User: What is the target, and where is the site? I have these sequences.

Target: MANYLIEDRDGVFLKVMVKSRAKANRIVGVEGDYLVVEIAAPPTAGRANTELLKFLRKELGVSQIAIIRGMRSRDKILFLRDADPAKVREAIEKILGESS

Starting antibody Fv: VH: QVQLVQSGAEVKKPGSSVKVSCKASGGGYGSFAISWVRQAPGQGLEWMGRIIPNAVYPNYAQKFQGRVTITADESTSTAYMELSSLRSEDTAVYYCASNPFVGNRVTRGFDIWGQGTMVTVSS VL: DIQMTQSPSSLSASVGDRVTITCRASQGISSSLAWYQQKPGKAPKLLIYDASKLQTGVPSRFSGSGSGTDFTFTISSLQPEDIATYYCQQDETRPLTFGGGTKVEIK

Backbone model:
């Protein structure tokens, strides 16, 4: 099973792989243990990171999200403070459509 | 596995501050979170607070709010606990401890503990 | 704050005896409870998490049960190396809180 979502007592950790310079912001799938997210921004000067956080905040309905690892890497660990793991998982699964 | 190694014992006067370090070693960066727990001589255990490095801010037990500052430095894999306005009842062994994850969940128990740092507050 | 009431505060038993320690939470904590062993001068060691799950490397003579407010820790056959103080700890609600401890001695 893909382990892109790790439950914590204070929120949710997400493992994400960012593909920058995309045509649109989109949660596109899973590769290994990482949720693949396309971001319509260049990877330079933190622009992709800023757009990633803005996009996921809206898309997952969470208010507090930070990059805790991988600030300069496509492979990142995010922390969604105070997020409900079940609701976050449900939102992601709905976006990915039927799990097939 | 991660090992947690703490700074050495300290003797402090009332009203001063102490800063205890907790370095993760044996494999690079430590767990996602570090907690601090203290134990006064002959007494039980008391949770003080927790940090997820690079997150917005740490969580503190209300009893210590305003006196404790927990920080982390990812470049050295070291967490710090600073307790200010020390009183004699702050005399205790201070532990750092971690909650690694199993599968898709951070464990609810503290699996890895530092060796403890004795802080003695006396005039 | 959730108060954890642990009993007994101390006990003595013979090698081979079954030892039972109880822990009661002042509010429901589901199964969010851990048990620790602490020997003098040492950090606590995690034995049981999530009320009943045995930590890796912990001997099977240790077990835990319960949910809600009432929890039990058992040593099925007490060994000499089990002399220690045992603590329960809830992890449902901050601040995390510990029981007062149970000192286990050999007769």

Reply: The target is DRJ52_04090, a UPF0235 protein from a Thermoprotei archaeon. The site is mostly strand: hydrophobic Ile6, Phe13, Ile68, Ile77 and Phe79, along with Arg69, Arg81 and a charged stretch from Glu7 to Asp10. Every structure and binding effect here is computed rather than measured. Numbering is sequential along each chain, and residues without a heavy-chain or light-chain label are the target's.

User: True or false: the heavy-chain Ile52→Asn/Tyr57→Asn/Arg108→Lys variant is predicted to bind less tightly than the starting design.

Reply: True, far less tightly, and it has no reliable pose. In the starting design, heavy-chain Ile52 rests on Phe13, Ile68 and Phe79, heavy-chain Tyr57 lies against Arg81, and heavy-chain Arg108 sits near the similarly charged Arg9. Small, polar asparagines probably cover these surfaces poorly, though no mutation is isolated.

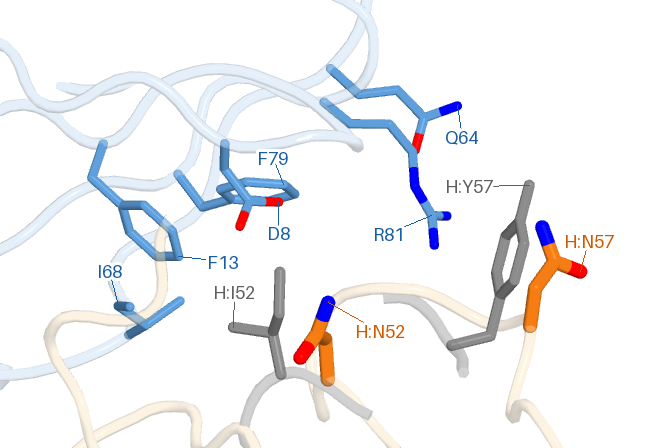
Heavy-chain Ile52→Asn/Tyr57→Asn near Phe13, Ile68, Phe79 and Arg81, with old side chains gray, new ones orange and target residues blue. Throughout, dashed lines are the polar contacts of just the one model drawn; the text goes by what most predictions agree on, which may be fewer bonds.

User: Explain whether heavy-chain Arg105→Phe/light-chain Asp91→Ala gains or loses predicted affinity.

Reply: It loses a great deal and cannot be placed with confidence. Heavy-chain Arg105 originally touches Glu7, while light-chain Asp91 holds Arg9 by a salt bridge and a backbone hydrogen bond. Alanine cannot offset arginine's charge, which may matter, but the phenylalanine could also be responsible.

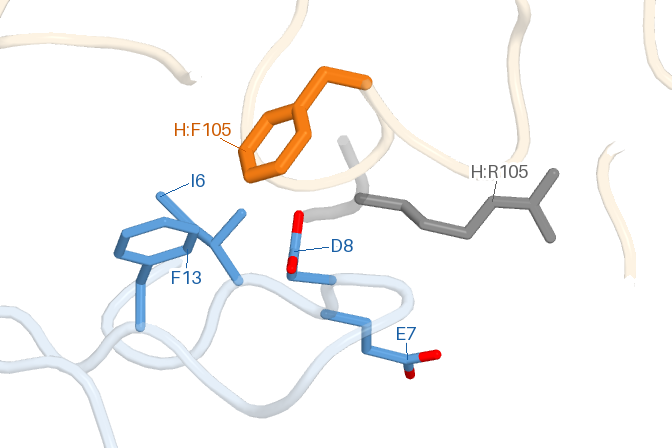
Heavy-chain Arg105→Phe laid onto the earlier pose, near Ile6 and Glu7.

User: What does heavy-chain Tyr57→Trp/light-chain Glu92→Trp/Leu96→Tyr do to predicted affinity?

Reply: It leaves it about the same, so the starting design remains the running best. Heavy-chain Trp57 spreads over Gln64, Phe79 and Arg81 but lacks tyrosine's backbone hydrogen bond to Arg81, perhaps an even trade. The new light-chain rings only graze Arg9 or Asp10, and light-chain Ser32 gains a hydrogen bond to Arg9.

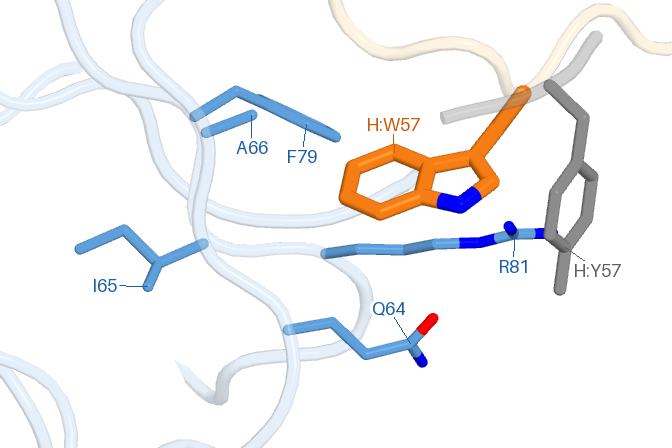
Heavy-chain Tyr57→Trp beside Gln64, Phe79 and Arg81.

User: Indicate whether heavy-chain Gly30→Leu/Val106→Asn raises, lowers or preserves modelled binding.

Reply: It lowers it sharply, leaving no trustworthy pose. Heavy-chain Val106 pairs backbone to backbone with Glu7 and leans on Asp8 and Phe13. Valine favors strand geometry and suits an aromatic neighbor, so asparagine may unsettle both. Heavy-chain Gly30 has no steady contact, but replacing it could also strain its loop.

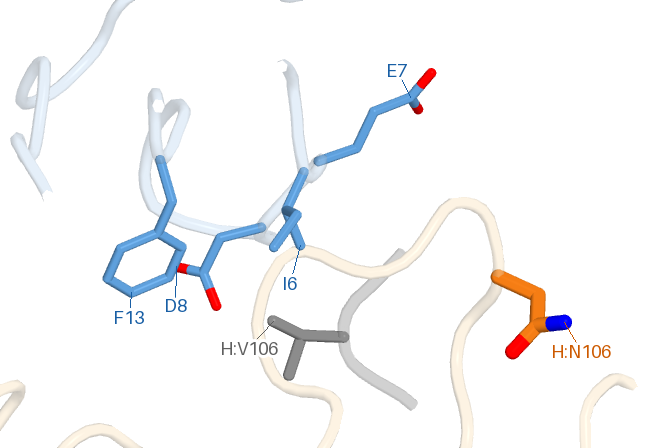
Heavy-chain Val106→Asn laid onto the earlier pose, near Glu7, Asp8 and Phe13.

User: True or false: heavy-chain Gly30→Ala/Phe32→Tyr/light-chain Arg94→Ile weakens predicted binding relative to the running best.

Reply: True, by a wide margin, and the placement is uncertain. Heavy-chain Phe32 nestles against Phe13, Arg69 and Ile77, where an added hydroxyl may be awkward. Light-chain Arg94 forms a salt bridge with Asp10, to which isoleucine offers nothing polar. Neither effect can be separated from that of heavy-chain Ala30.

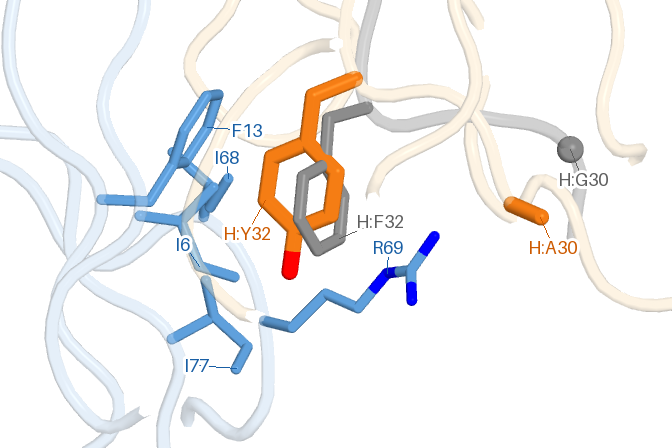
Heavy-chain Gly30→Ala/Phe32→Tyr laid onto the earlier pose, near Phe13, Arg69 and Ile77.

User: Does heavy-chain Pro58→Thr gain or lose predicted affinity?

Reply: Neither; it is roughly conserved, and the mutation is dropped. Neither side chain steadily touches the target. Heavy-chain Tyr57 picks up Phe79 while heavy-chain Val106 loses its packing with Asp8 and Phe13, and these shifts may cancel.

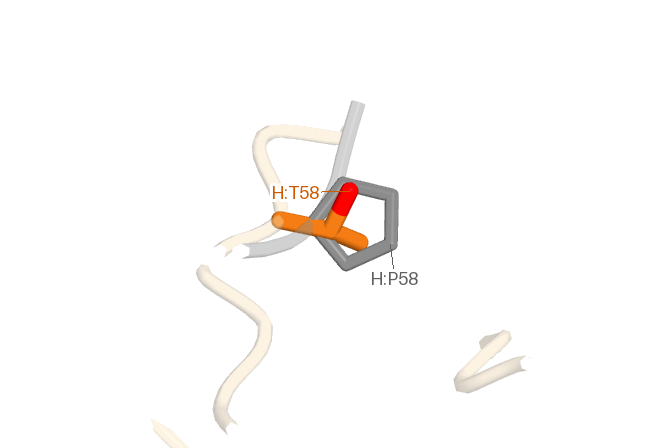
Heavy-chain Pro58→Thr, with the old binder laid onto the new pose and no target residue close enough to draw.

User: A basic question: what is heavy-chain Arg105→Gln expected to do to affinity?

Reply: Very little, so the running best stands. Arginine lies against Glu7 without a salt bridge, and glutamine merely brushes Ile6 and Glu7. A positive charge seems dispensable here.

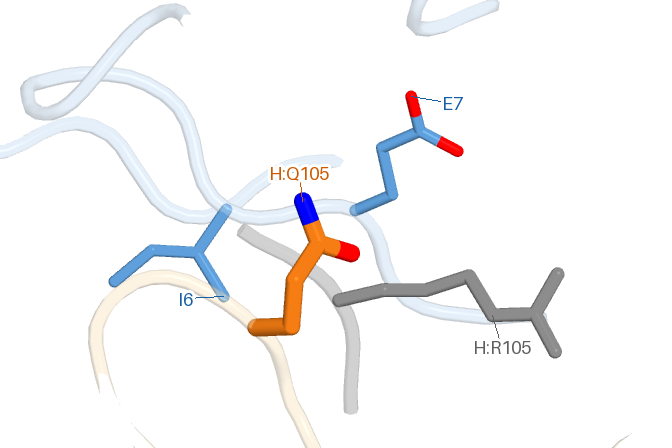
Heavy-chain Arg105→Gln next to Ile6 and Glu7.

User: Is heavy-chain Asn104→Tyr predicted to raise, lower or preserve binding?

Reply: It lowers it, and no dependable pose emerges. Heavy-chain Asn104 hydrogen-bonds with Glu7 backbone to backbone, which tyrosine could do in principle. Asparagine readily adopts turn conformations, however, so the bulky ring may disturb the loop that presents that backbone.

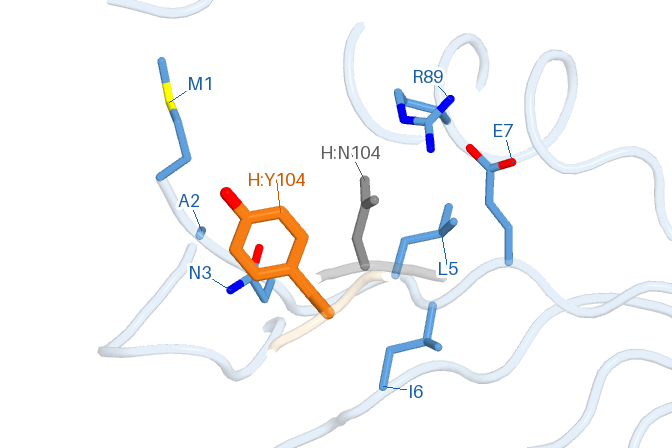
Heavy-chain Asn104→Tyr laid onto the earlier pose, near Asn3, Ile6 and Glu7.

User: True or false: the heavy-chain Arg105→Lys variant is expected to bind less tightly than the running best.

Reply: False; it is predicted to bind more tightly and becomes the running best. Lysine sits against Glu7 just as arginine does, so the local contacts don't explain the gain. Farther away, heavy-chain Asn59 acquires a hydrogen bond to Arg81, possibly reflecting a subtle reseating.

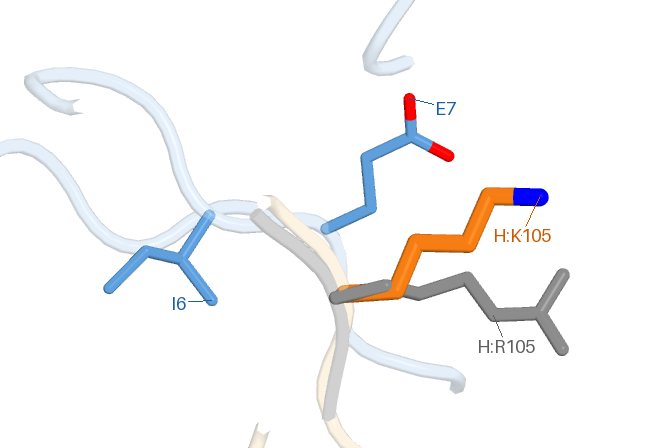
Heavy-chain Arg105→Lys next to Ile6 and Glu7.

User: Explain whether heavy-chain Ile52→Leu/Lys105→Asn gains or loses modelled affinity.

Reply: It loses affinity in the model, so the lysine design stays. Heavy-chain Leu52 keeps Phe13 and Phe79 but misses Ile68, and heavy-chain Asn105 has no steady contact. The pose shifts, adding some packing on Phe79 and Ile6 but breaking hydrogen bonds from heavy-chain Tyr57 and Asn59 to Arg81, and from heavy-chain Asn104 to Glu7. Isoleucine's branching may fit better, though either mutation could cause the shift.

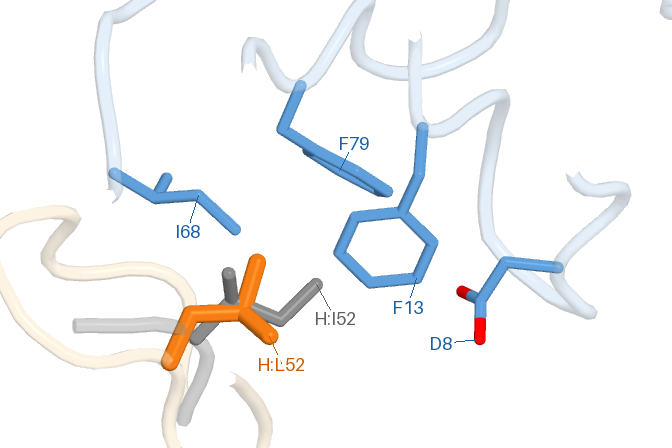
Heavy-chain Ile52→Leu among Phe13, Ile68 and Phe79.

User: What does heavy-chain Ser31→Ile/Lys105→Arg/light-chain Arg94→Tyr do to computed affinity?

Reply: It raises it, making this the running best. Light-chain Arg94 pairs with Asp10 but sits near the positive Arg9 and Arg81. Tyrosine both hydrogen-bonds to and lies against Arg9 and Asp10, plausibly keeping polar contact while relieving repulsion.

Heavy-chain Ile31 makes a backbone hydrogen bond to Arg69, which serine only skims, and the restored heavy-chain Arg105 just brushes Ile6 and Glu7. Heavy-chain Phe32 also reaches Ile6, and heavy-chain Glu74 reaches Arg69. The credit belongs to the set.

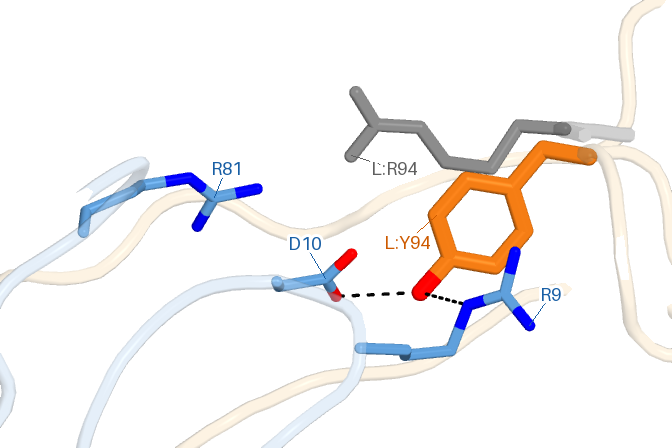
Light-chain Arg94→Tyr beside Arg9, Asp10 and Arg81.

User: Indicate whether light-chain Glu92→Tyr raises, lowers or preserves predicted binding.

Reply: It roughly preserves it and is not carried forward. In the running best this position hydrogen-bonds to Arg9 through its backbone, and tyrosine does likewise. The side chain seems to matter little, consistent with the tryptophan in round 3.

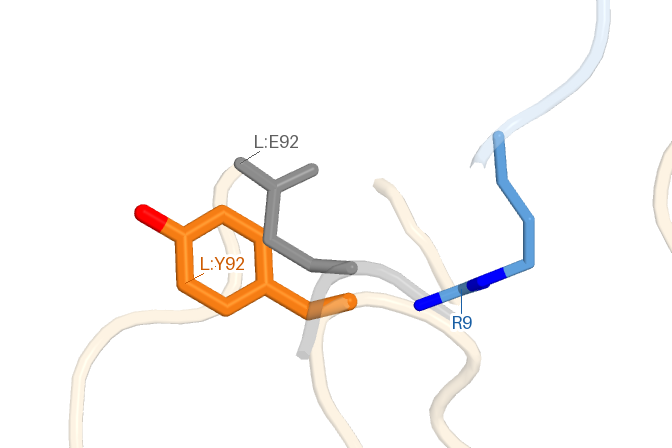
Light-chain Glu92→Tyr near Arg9.

User: True or false: heavy-chain Gly30→Ser/Asn54→Gly/light-chain Thr93→Ser is predicted to bind less tightly than the running best.

Reply: False; predicted binding is roughly equal, and the running best is unchanged. Heavy-chain Ser30 and light-chain Ser93 only graze Arg69 and Arg9 respectively, like the residues they replace. Heavy-chain Gly54 gives up asparagine's hydrogen bond to the Ile67 backbone. Heavy-chain Asn59 also lets go of Arg81, and heavy-chain Glu74 of Arg69, so these contacts appear expendable.

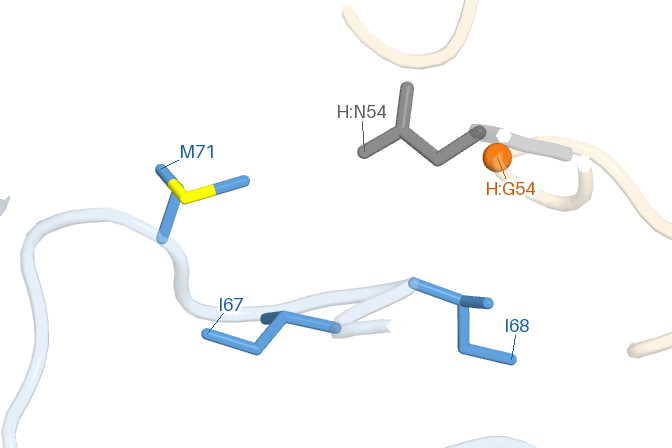
Heavy-chain Asn54→Gly near Ile67 and Ile68.

User: Does heavy-chain Gly28→Ala/Val56→Leu gain or lose predicted affinity?

Reply: It gains, and becomes the running best. Heavy-chain Val56 hardly reaches Arg81, whereas the longer leucine settles against Gln64 and Arg81, whose side chains offer nonpolar stems. Heavy-chain Ala28 skims Arg69 as glycine does. The added packing is a plausible cause, although alanine might also steady its loop.

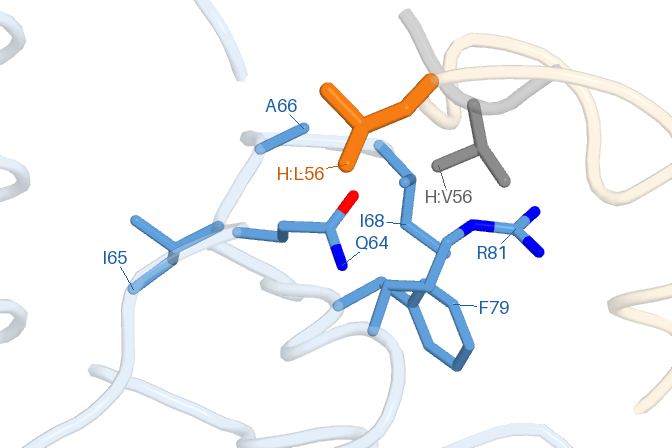
Heavy-chain Val56→Leu near Gln64, Phe79 and Arg81.

User: What is heavy-chain Arg108→Gln/light-chain Asp91→Tyr expected to do to affinity?

Reply: It is expected to reduce it greatly, so both mutations are discarded. Heavy-chain Gln108 removes a like charge near Arg9 but makes no steady contact, and light-chain Tyr91 keeps the backbone hydrogen bond to Arg9. Packing is lost elsewhere: heavy-chain Phe32 with Arg69, heavy-chain Arg50 with Arg9, and heavy-chain Leu56 with Gln64. As in round 2, removing the aspartate near Arg9 may be costly, but neither round isolates it.

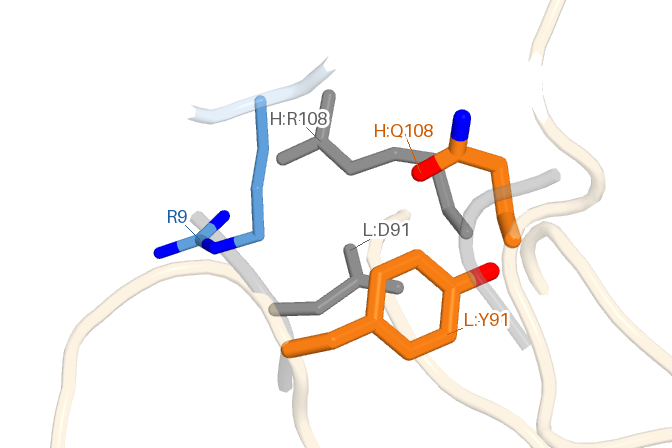
Heavy-chain Arg108→Gln/light-chain Asp91→Tyr around Arg9.

User: Does heavy-chain Pro53→Ile/light-chain Leu96→Trp raise, lower or preserve modelled binding?

Reply: It lowers it steeply and is not kept. Tryptophan presses on Arg9, which leucine only brushes, while heavy-chain Ile53 grazes Ile68 as proline does. Heavy-chain Arg50, Ile52 and Leu56 lose their packing with Arg9, Ile68 and Arg81 respectively. Removing proline may reshape that loop, or tryptophan may crowd the interface, although the smaller tyrosine is tolerated there in round 3.

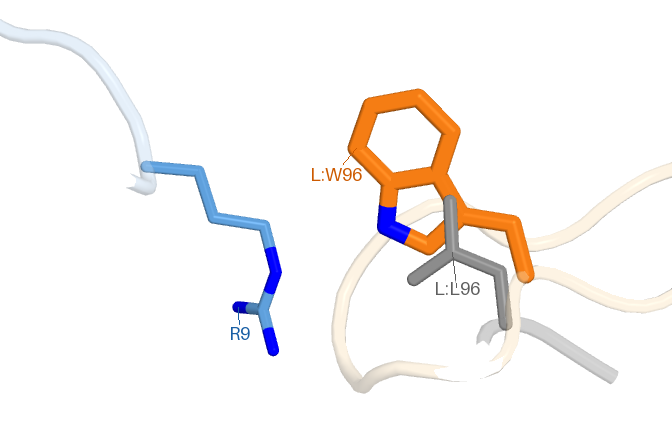
Light-chain Leu96→Trp beside Arg9.

User: Which design comes out best overall?

Reply: The round 14 design, carrying heavy-chain Gly28→Ala/Ser31→Ile/Val56→Leu/light-chain Arg94→Tyr. It is predicted to bind far better than the starting design, though its modelled interface is only moderately confident.

Final design: VH: QVQLVQSGAEVKKPGSSVKVSCKASGGAYGIFAISWVRQAPGQGLEWMGRIIPNALYPNYAQKFQGRVTITADESTSTAYMELSSLRSEDTAVYYCASNPFVGNRVTRGFDIWGQGTMVTVSS VL: DIQMTQSPSSLSASVGDRVTITCRASQGISSSLAWYQQKPGKAPKLLIYDASKLQTGVPSRFSGSGSGTDFTFTISSLQPEDIATYYCQQDETYPLTFGGGTKVEIK

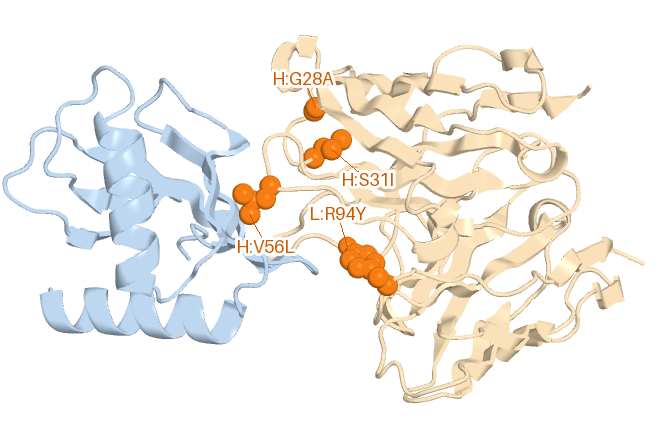
The final complex, with the target pale blue, the binder pale orange and side chains that differ from the start as orange spheres.

User: What does this target want from a binder?

Reply: The predictions favor hydrophobic cover for its strands: heavy-chain Phe32 over Ile6, Phe13 and Ile77, heavy-chain Ile52 over Phe13, Ile68 and Phe79, and heavy-chain Phe101 on Ile6. Near Gln64 and Arg81, they favor heavy-chain Leu56 and an aromatic ring at heavy-chain position 57.

Along the charged stretch, they favor heavy-chain Asn104 and Val106 pairing with the Glu7 backbone, heavy-chain Arg50 bridging Asp8 and Asp10, light-chain Asp91 beside Arg9, and a neutral, hydrogen-bonding ring at light-chain position 94. Light-chain position 92 and heavy-chain position 58 look permissive.

They disfavor a bulky ring at heavy-chain position 104. More tentatively, since these mutations come in groups, they disfavor added polarity at heavy-chain positions 32, 52 and 106, losing light-chain Asp91, and replacing heavy-chain Pro53 while enlarging light-chain Leu96.